The target is a hemerythrin domain-containing protein from Pigmentibacter.

Target sequence: MDIIKKLINDHHNALALIEKLEKRTQKNDDKTQELVQKLYDEISLHAKSEEKALYKMCEKKNIKLRDIVLEGKIEHSLITRLLEKLISTTPGEDGKFKAILFVLKELLEHHALCDEEEELFPQIKKYFTERELIEMGKFFDDYKEELTVQ

Starting binder sequence: QKMRAELIRFYLGRLQRAIRDYIAAKEELATARRLHERREISEEELREFKQKVREAFKKVEEELERLDEVEQ

Predicted structure:
């Protein structure tokens, strides 16, 4: 499986977790905290592995791709900061958790669906062969495994 | 205190607007990149769109910092 398909699958999984969390913005319980932590862990693994396996290759390939993926790295950092804030926020009546989740959803959807799936990935297909994309996919998985410390 | 909760809500609103402005600037830059690829705008015009994105991102960082300060 090429890296583009793997990245799209990760985006789907992250957005599905956000949808589950949207139904729990008033539930201060262990399940909600587990979902927030899972979302943070999955996005962090995805972002680090994407940067290592795909963004690094894009940076080397072309100045246009370089500019795009450098913006993506900054967005990964911002998404992570919002997730850290979400982890430290108690769900409930004051609406803080819901507001942070809403902002996170907007940013993540735009980053994943618009910036990457609509804009970046079609450009990548112009510059990398299918074999190269498959090799990047293998490395992406291997790097995620290495970060999991097993 | 009730004042602190009011400030937190105020700065959450500002952060939300800053992120929406950033997203809008990013969408404009994506369009500008396509136009530049087609040679319909100059490199200088494309740089202006990139600068707008950088300014919008700086505002997001500022609002996030303000929110962190209020929460202390």
């Amino acid at each position: 499986m090429d890296i583009i398909k793997k990245l799209i699958n990760d985006h789907h999984n992250a957005l599905a977790l956000i949808e589950k969390l949207e139904k729990r913005t008033q539930k201060n319980d262990d399940k909600t905290q587990e979902l927030v932590q899972k979302l943070y862990d999955e996005i962090s693994l995805h972002a680090k592995s994407e940067e290592k396996a795909l963004y690094k290759m894009c940076e080397k390939k072309n100045i246009k791709l370089r500019d795009i993926v450098l913006e993506g790295k900054i967005e990964h950092s911002l998404i992570t900061r919002l997730l850290e804030k979400l982890i430290s926020t108690t769900p409930g009546e004051d609406g803080k958790f819901k507001a942070i989740l809403f902002v996170l959803k907007e940013l993540l959807e735009h980053h994943a669906l618009c910036d990457e799936e609509e804009e970046l990935f079609p450009q990548i297909k112009k510059y990398f062969t299918e074999r190269e994309l498959i090799e990047m996919g293998k490395f992406f998985d291997d790097y995620k495994e290495e970060l999991t410390v097993q | 205190q009730k004042m602190r909760a009011e400030l937190i809500r105020f700065y959450l609103g500002r952060l939300q607007r800053a992120i929406r402005d950033y997203i809008a600037a990013k969408e404009e830059l994506a369009t500008a990149r396509r136009l530049h690829e087609r040679r319909e705008i100059s490199e200088e015009e494309l740089r202006e769109f990139k600068q707008k994105v950088r300014e919008a991102f700086k505002k997001v960082e500022e609002e996030l910092e303000r929110l962190d300060e209020v929460e202390q």

All structures here are computed, and every binding outcome is a prediction from a modeled interface, not a measurement.

## Mutant 1

The binder takes p.Lys50Leu and p.Leu67Phe on helix 2. Lys50 forms a salt bridge with target Asp67, and Leu67 rests against target Lys85. The pair is expected to reduce affinity relative to the starting design. Phe67 reaches target Lys96 as well, but Leu50 cannot pair with an acid, which may outweigh the added packing.

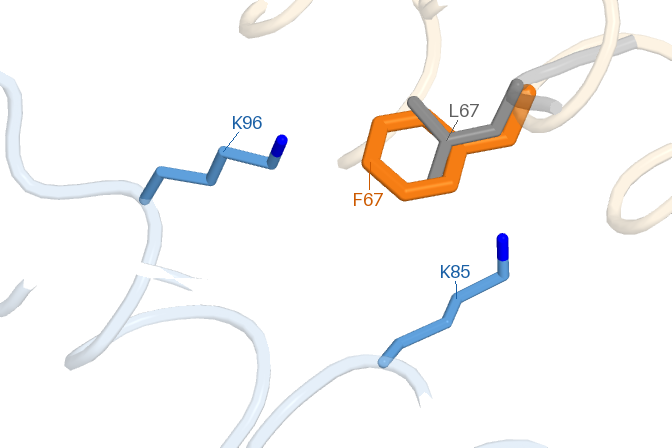
The p.Leu67Phe substitution beside target Lys85 and Lys96, with the old side chain gray, the new one orange and target residues blue. In every panel, a dashed line is a polar contact in that particular model; the text follows the consensus of the predictions, so the two can differ.

## Mutant 2

This mutant combines p.Ile8Leu, p.Ala30Gln, p.Leu64Lys and p.Asp68Asn. The original residues, in order, lie against target Lys96, graze Glu119, pack against Arg81 and pair with Lys85. Affinity is expected to fall sharply, and the binder cannot be placed reliably. Adding a positive charge and removing an acid beside this basic patch may cause repulsion.

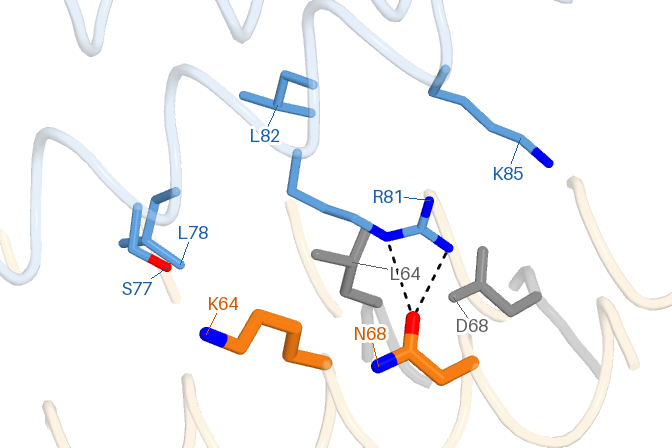
The p.Leu64Lys and p.Asp68Asn substitutions near target Leu78, Arg81, Leu82 and Lys85.

## Mutant 3

The substitutions are p.Ile23Leu, p.Arg34Phe and p.Glu71Leu. Binder Ile23 contacts target Glu106 and His110, Arg34 pairs with target Glu119, and binder Glu71 bridges target Lys85 and Lys96. Together they are expected to reduce affinity greatly. Leu23 still packs, against target Leu107 and His110, but the other two hydrophobic residues forfeit their salt bridges, the likelier cost.

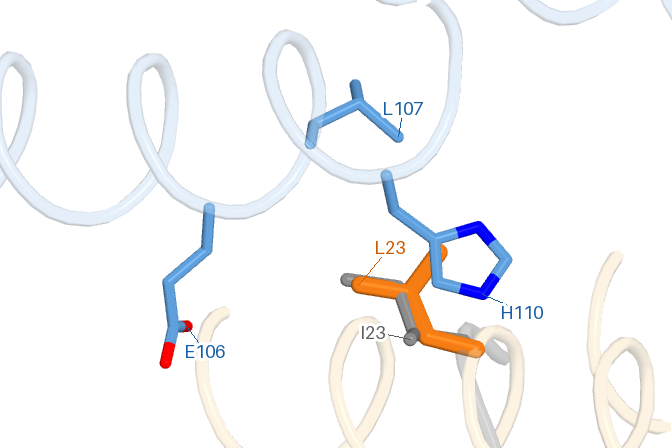
The p.Ile23Leu substitution with target Glu106, Leu107 and His110.

## Mutant 4

Three binder acids shorten through p.Glu27Asp, p.Glu37Asp and p.Glu65Asp. Glu27 lies against target His110, Glu37 pairs with target Lys64, and Glu65 has no lasting partner. The set is expected to enhance affinity and becomes the best design so far. Asp27 adds a hydrogen bond to His110, Asp37 keeps its pairing, and Asp65 gains a salt bridge with target Arg81. Shorter side chains may position these charges better.

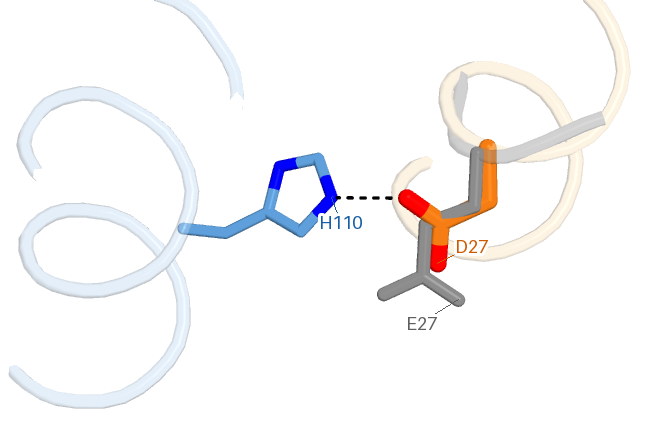
The p.Glu27Asp substitution beside target His110.

## Mutant 5

Next come p.Phe10Tyr, at a binder position without persistent target contact, and p.Val60Ala, where valine touches target Leu78. Enhanced affinity is expected, so both join the best design so far. Tyr10 stays off the interface and Ala60 only brushes Leu78, while binder Ile19 now reaches Leu78 and binder Leu64 reaches target Leu82. The helices may settle differently, though neither substitution can be credited alone.

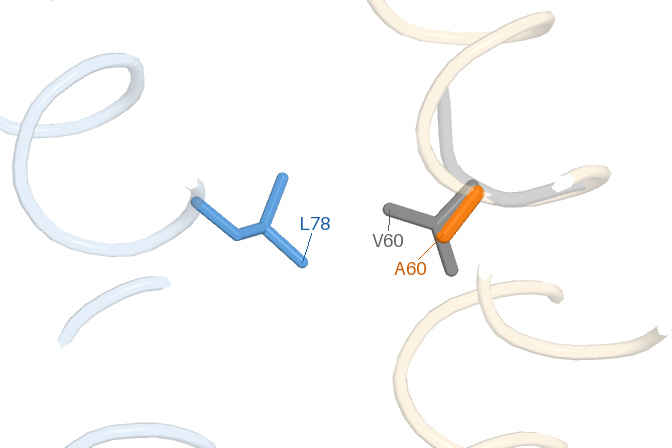
The p.Val60Ala substitution beside target Leu78.

## Mutant 6

Here p.Arg20Lys alters the binder's partner for target Glu106, and p.Glu71Ser alters its bridge to target Lys85 and Lys96. Expected affinity is essentially unchanged, and neither is kept. Lys20 rests against Glu106 without a salt bridge. Ser71 hydrogen bonds to both lysines, suggesting that a neutral polar group can stand in for the acid.

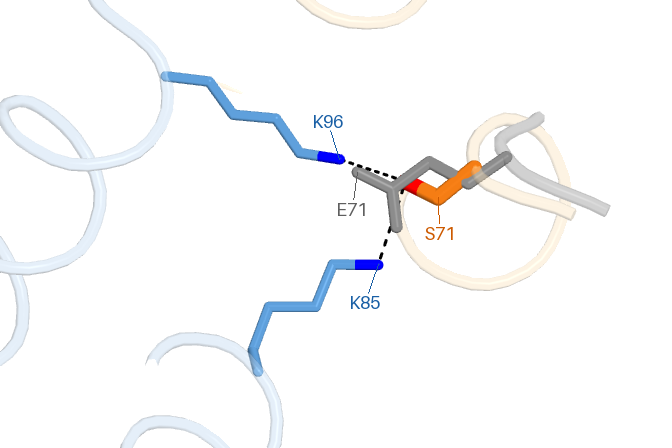
The p.Glu71Ser substitution with target Lys85 and Lys96.

## Mutant 7

With p.Leu29Val and p.Glu71Ile, the binder changes a leucine that skims target Glu71 and, again, its own lysine-bridging glutamate. This mutant is expected to reduce affinity. Val29 remains marginal, while Ile71 loses both target lysines, probably because it offers them no polar group.

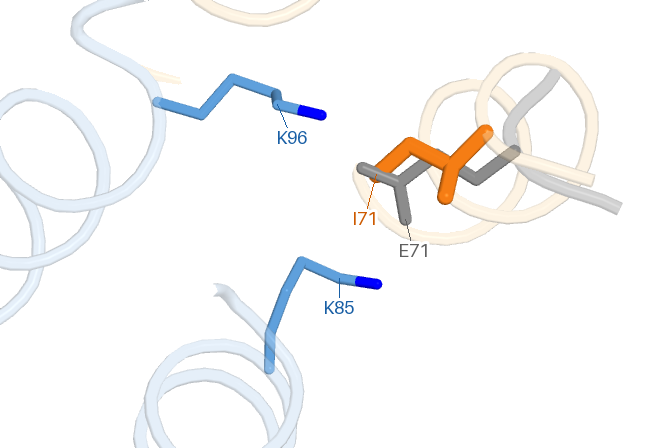
The p.Glu71Ile substitution with target Lys85 and Lys96.

## Mutant 8

The binder receives p.Leu15Ser, p.Tyr22Gly and p.Leu64Phe. Leu15 grazes target Leu82, Tyr22 hydrogen bonds to target Glu75 and packs against Leu107, and Leu64 contacts target Arg81, Leu82 and Lys85. A reduction in affinity is expected. Phe64 packs against target Leu78, Arg81 and Leu82, but Ser15 and Gly22 make no stable contact. Losing the tyrosine plausibly matters most, and glycine may also loosen helix 1.

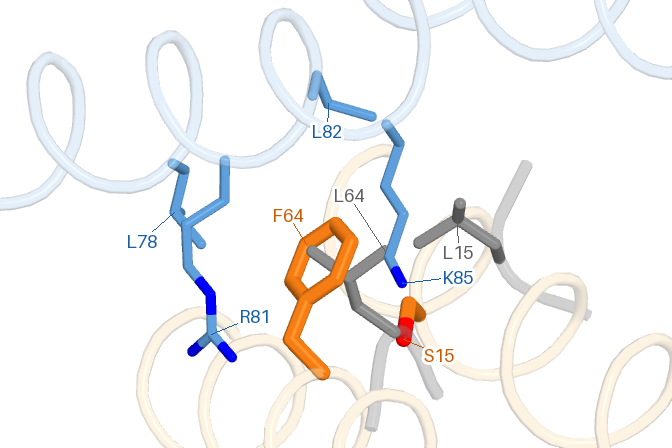
The p.Leu64Phe and p.Leu15Ser substitutions near target Leu78, Arg81, Leu82 and Lys85.

## Mutant 9

This mutant carries p.Ile19Leu, p.Arg34Gln, p.Leu67Thr and p.Glu71Arg. Binder Ile19 sits against target Leu78, Val103 and Leu107. The other three engage target Glu119, Lys85 and the Lys85/Lys96 pair, respectively. The combination is expected to reduce affinity. Thr67 hydrogen bonds to Lys85, but Leu19 loses Leu107, Gln34 loses Glu119, and Arg71 brings a like charge near Lys96. Any of these setbacks could contribute.

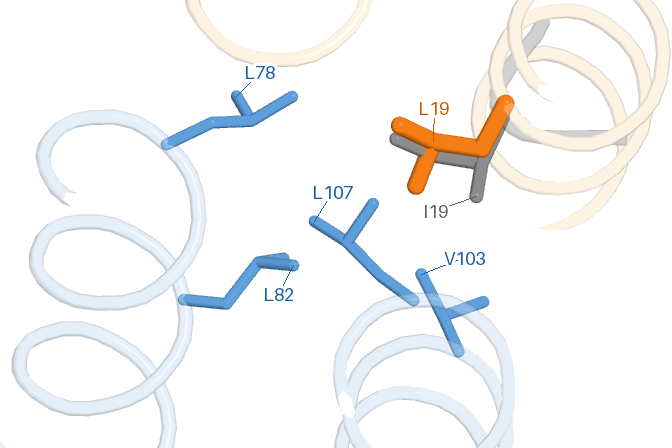
The p.Ile19Leu substitution among target Leu78, Leu82, Val103 and Leu107.

## Mutant 10

In the binder, p.Ile8Trp replaces a residue just touching target Lys96, and p.Phe57Met replaces a ring lying against target Ile74 and Leu78. No appreciable change in affinity is expected, and the pair is set aside. Trp8 packs against target Asp94 and Lys96, while Met57 retains only Ile74. Gain and loss may cancel.

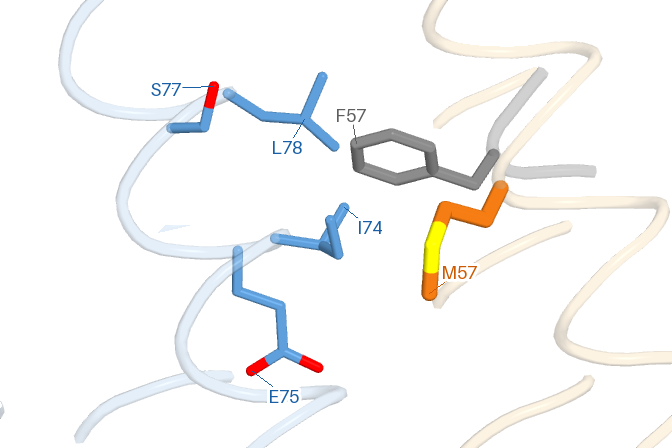
The p.Phe57Met substitution near target Ile74, Glu75 and Leu78.

## Mutant 11

The substitutions are p.Lys26Gln and p.Phe57Leu. Binder Lys26 forms salt bridges with target Glu71, Glu75 and Asp115, and Phe57 covers target Ile74 and Leu78. Expected affinity goes down. Gln26 keeps only hydrogen bonds to the two glutamates, and Leu57 touches only Ile74. Methionine lost the same Leu78 contact in a mutant that held level, so the missing charge is the stronger suspect.

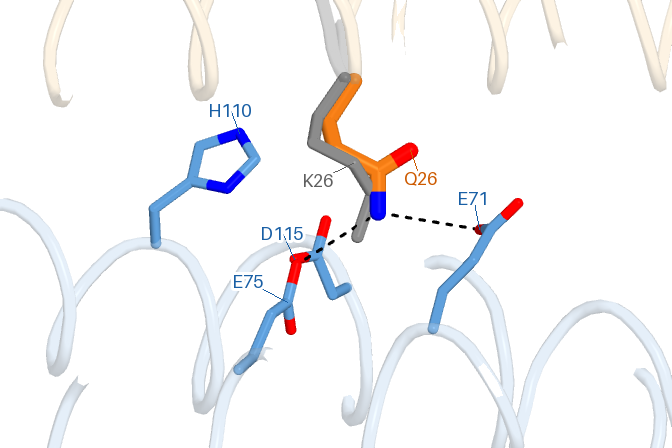
The p.Lys26Gln substitution with target Glu71, Glu75, His110 and Asp115.

## Mutant 12

The binder takes p.Arg33Gly, p.Arg34Gln and p.Asp68Thr. Arg33 lies against target Ile68 and pairs with target Glu71, Arg34 pairs with target Glu119, and Asp68 bridges target Arg81 and Lys85. These changes are expected to reduce affinity. Gly33 and Gln34 lose contact, and Thr68 keeps just a hydrogen bond to Lys85. Charge complementarity probably suffers on both helices.

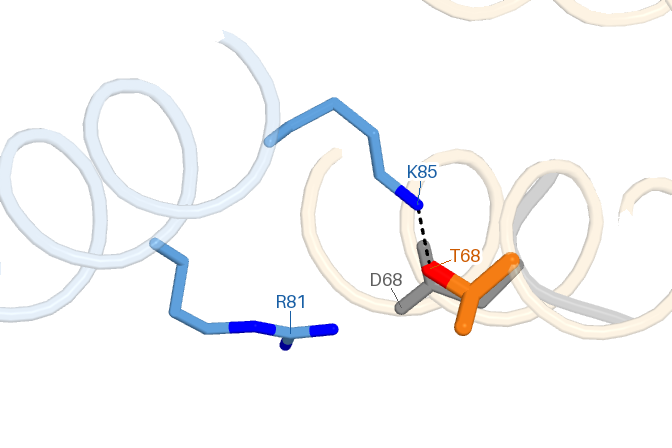
The p.Asp68Thr substitution with target Arg81 and Lys85.

## Mutant 13

Here the changes are p.Arg20Gln, p.Ala60Val and p.Glu61Ile. Binder Arg20 pairs with target Glu106, while Ala60 and Glu61 lightly touch target Leu78 and Arg81, respectively. Affinity is expected to hold level, and none is adopted. Gln20 gives up the salt bridge, which again seems dispensable. Ile61 remains marginal, and Val60 regains Leu78 as binder Ile19 loses it, perhaps an even trade.

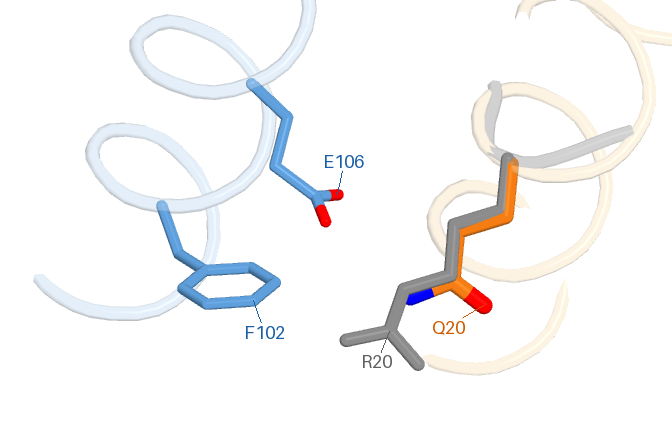
The p.Arg20Gln substitution near target Phe102 and Glu106.

## Mutant 14

This mutant pairs p.Ile19Arg, at the binder's contact with target Leu78, Val103 and Leu107, with p.Asp37Asn, at its salt bridge to target Lys64. It is expected to reduce affinity. Arg19 loses Leu78 and lies against target Glu106, whose bridge to binder Arg20 disappears, and Asn37 keeps only a hydrogen bond. The hydrophobic patch likely accommodates a charge poorly.

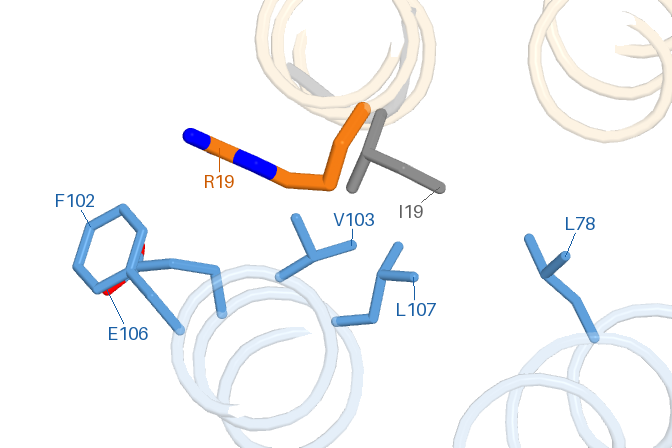
The p.Ile19Arg substitution among target Leu78, Val103, Glu106 and Leu107.

## Mutant 15

The binder receives p.Gln16Lys, p.Ile23Lys, p.Glu40Ala and p.Val53Ala. Gln16 rests on target Phe102 and Val103, and Ile23 on target Glu106 and His110. Glu40, in the loop, and Val53 have no regular target contact. The four are expected to enhance affinity and enter the best design so far. Lys16 also reaches target Ala99, Lys23 takes over the Glu106 salt bridge from binder Arg20, and both alanines stay off the interface. Lysine may suit position 23 because it can both pack and pair, although its effect is not isolated.

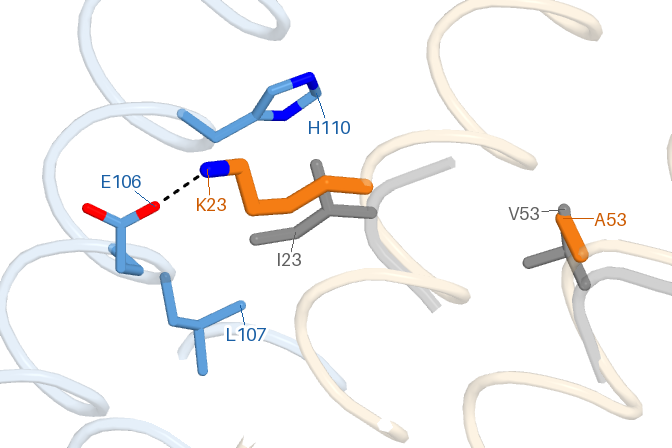
The p.Ile23Lys and p.Val53Ala substitutions, shown with target Glu106, Leu107 and His110.

## Mutant 16

The substitutions are p.Tyr22Lys and p.Asp65Trp. Binder Tyr22 engages target Glu75 and Leu107, and Asp65 pairs with target Arg81. A large reduction in affinity is expected. Lys22 forms a salt bridge with Glu75 but loses Leu107, and Trp65 merely brushes Arg81. The new charge pair apparently cannot replace both the ring's packing and the lost bridge.

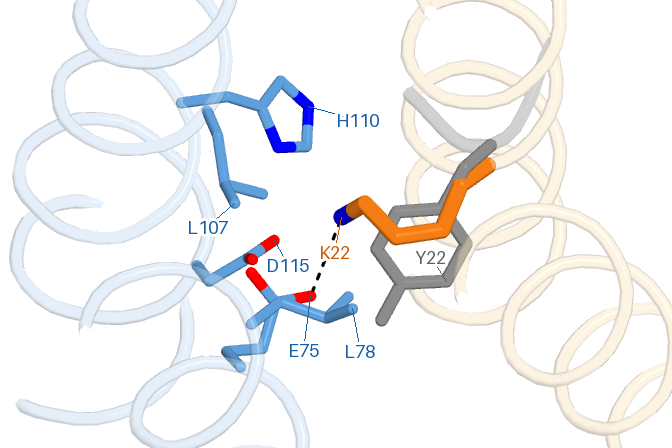
The p.Tyr22Lys substitution near target Glu75, Leu78 and Leu107.

## What the predictions favor

The best design overall is mutant 15, which also carries the substitutions of mutants 4 and 5. Its interface is modeled with confidence, and it is expected to enhance affinity greatly over the starting design.

Final binder sequence: QKMRAELIRYYLGRLKRAIRDYKAAKDELATARRLHDRRAISEEELREFKQKAREAFKKAEEELDRLDEVEQ

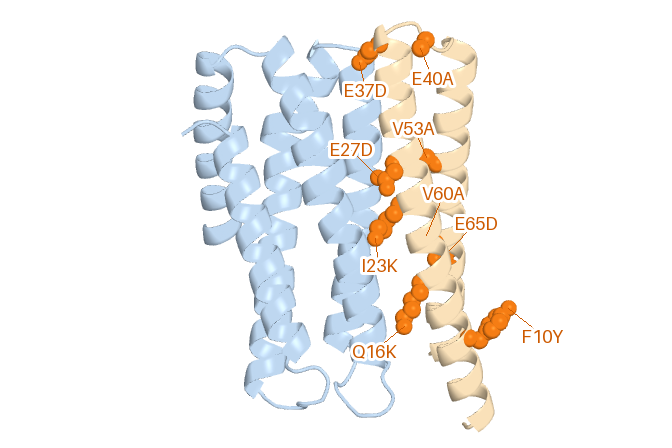
The final complex, with the target pale blue, the binder pale orange and side chains that differ from the start as orange spheres.

The predictions favor a hydrophobic center flanked by matched charges, though every mutant changes several positions, so single-residue preferences are inferences. In the center, binder Ile19 and Tyr22 cover target Val103 and Leu107, with the tyrosine also hydrogen bonding to Glu75. Binder Phe57 and Leu64 cover target Ile74, Leu78 and Leu82.

The target's acids Asp67, Glu71, Glu75, Glu106, Asp115 and Glu119 call for basic side chains, supplied at binder positions 23, 26, 33, 34 and 50. Aspartates at binder positions 27 and 37 suit target His110 and Lys64. The basic patch of target Arg81, Lys85 and Lys96 favors acids at binder positions 65, 68 and 71, with serine apparently tolerated at 71. Binder positions 20 and 60 look more forgiving.

The changes to avoid are removing the ring of binder Tyr22, placing charges at 19 or 64, putting hydrophobic or basic residues at 71, and neutralizing the charged residues that pair across the interface, Arg20 aside.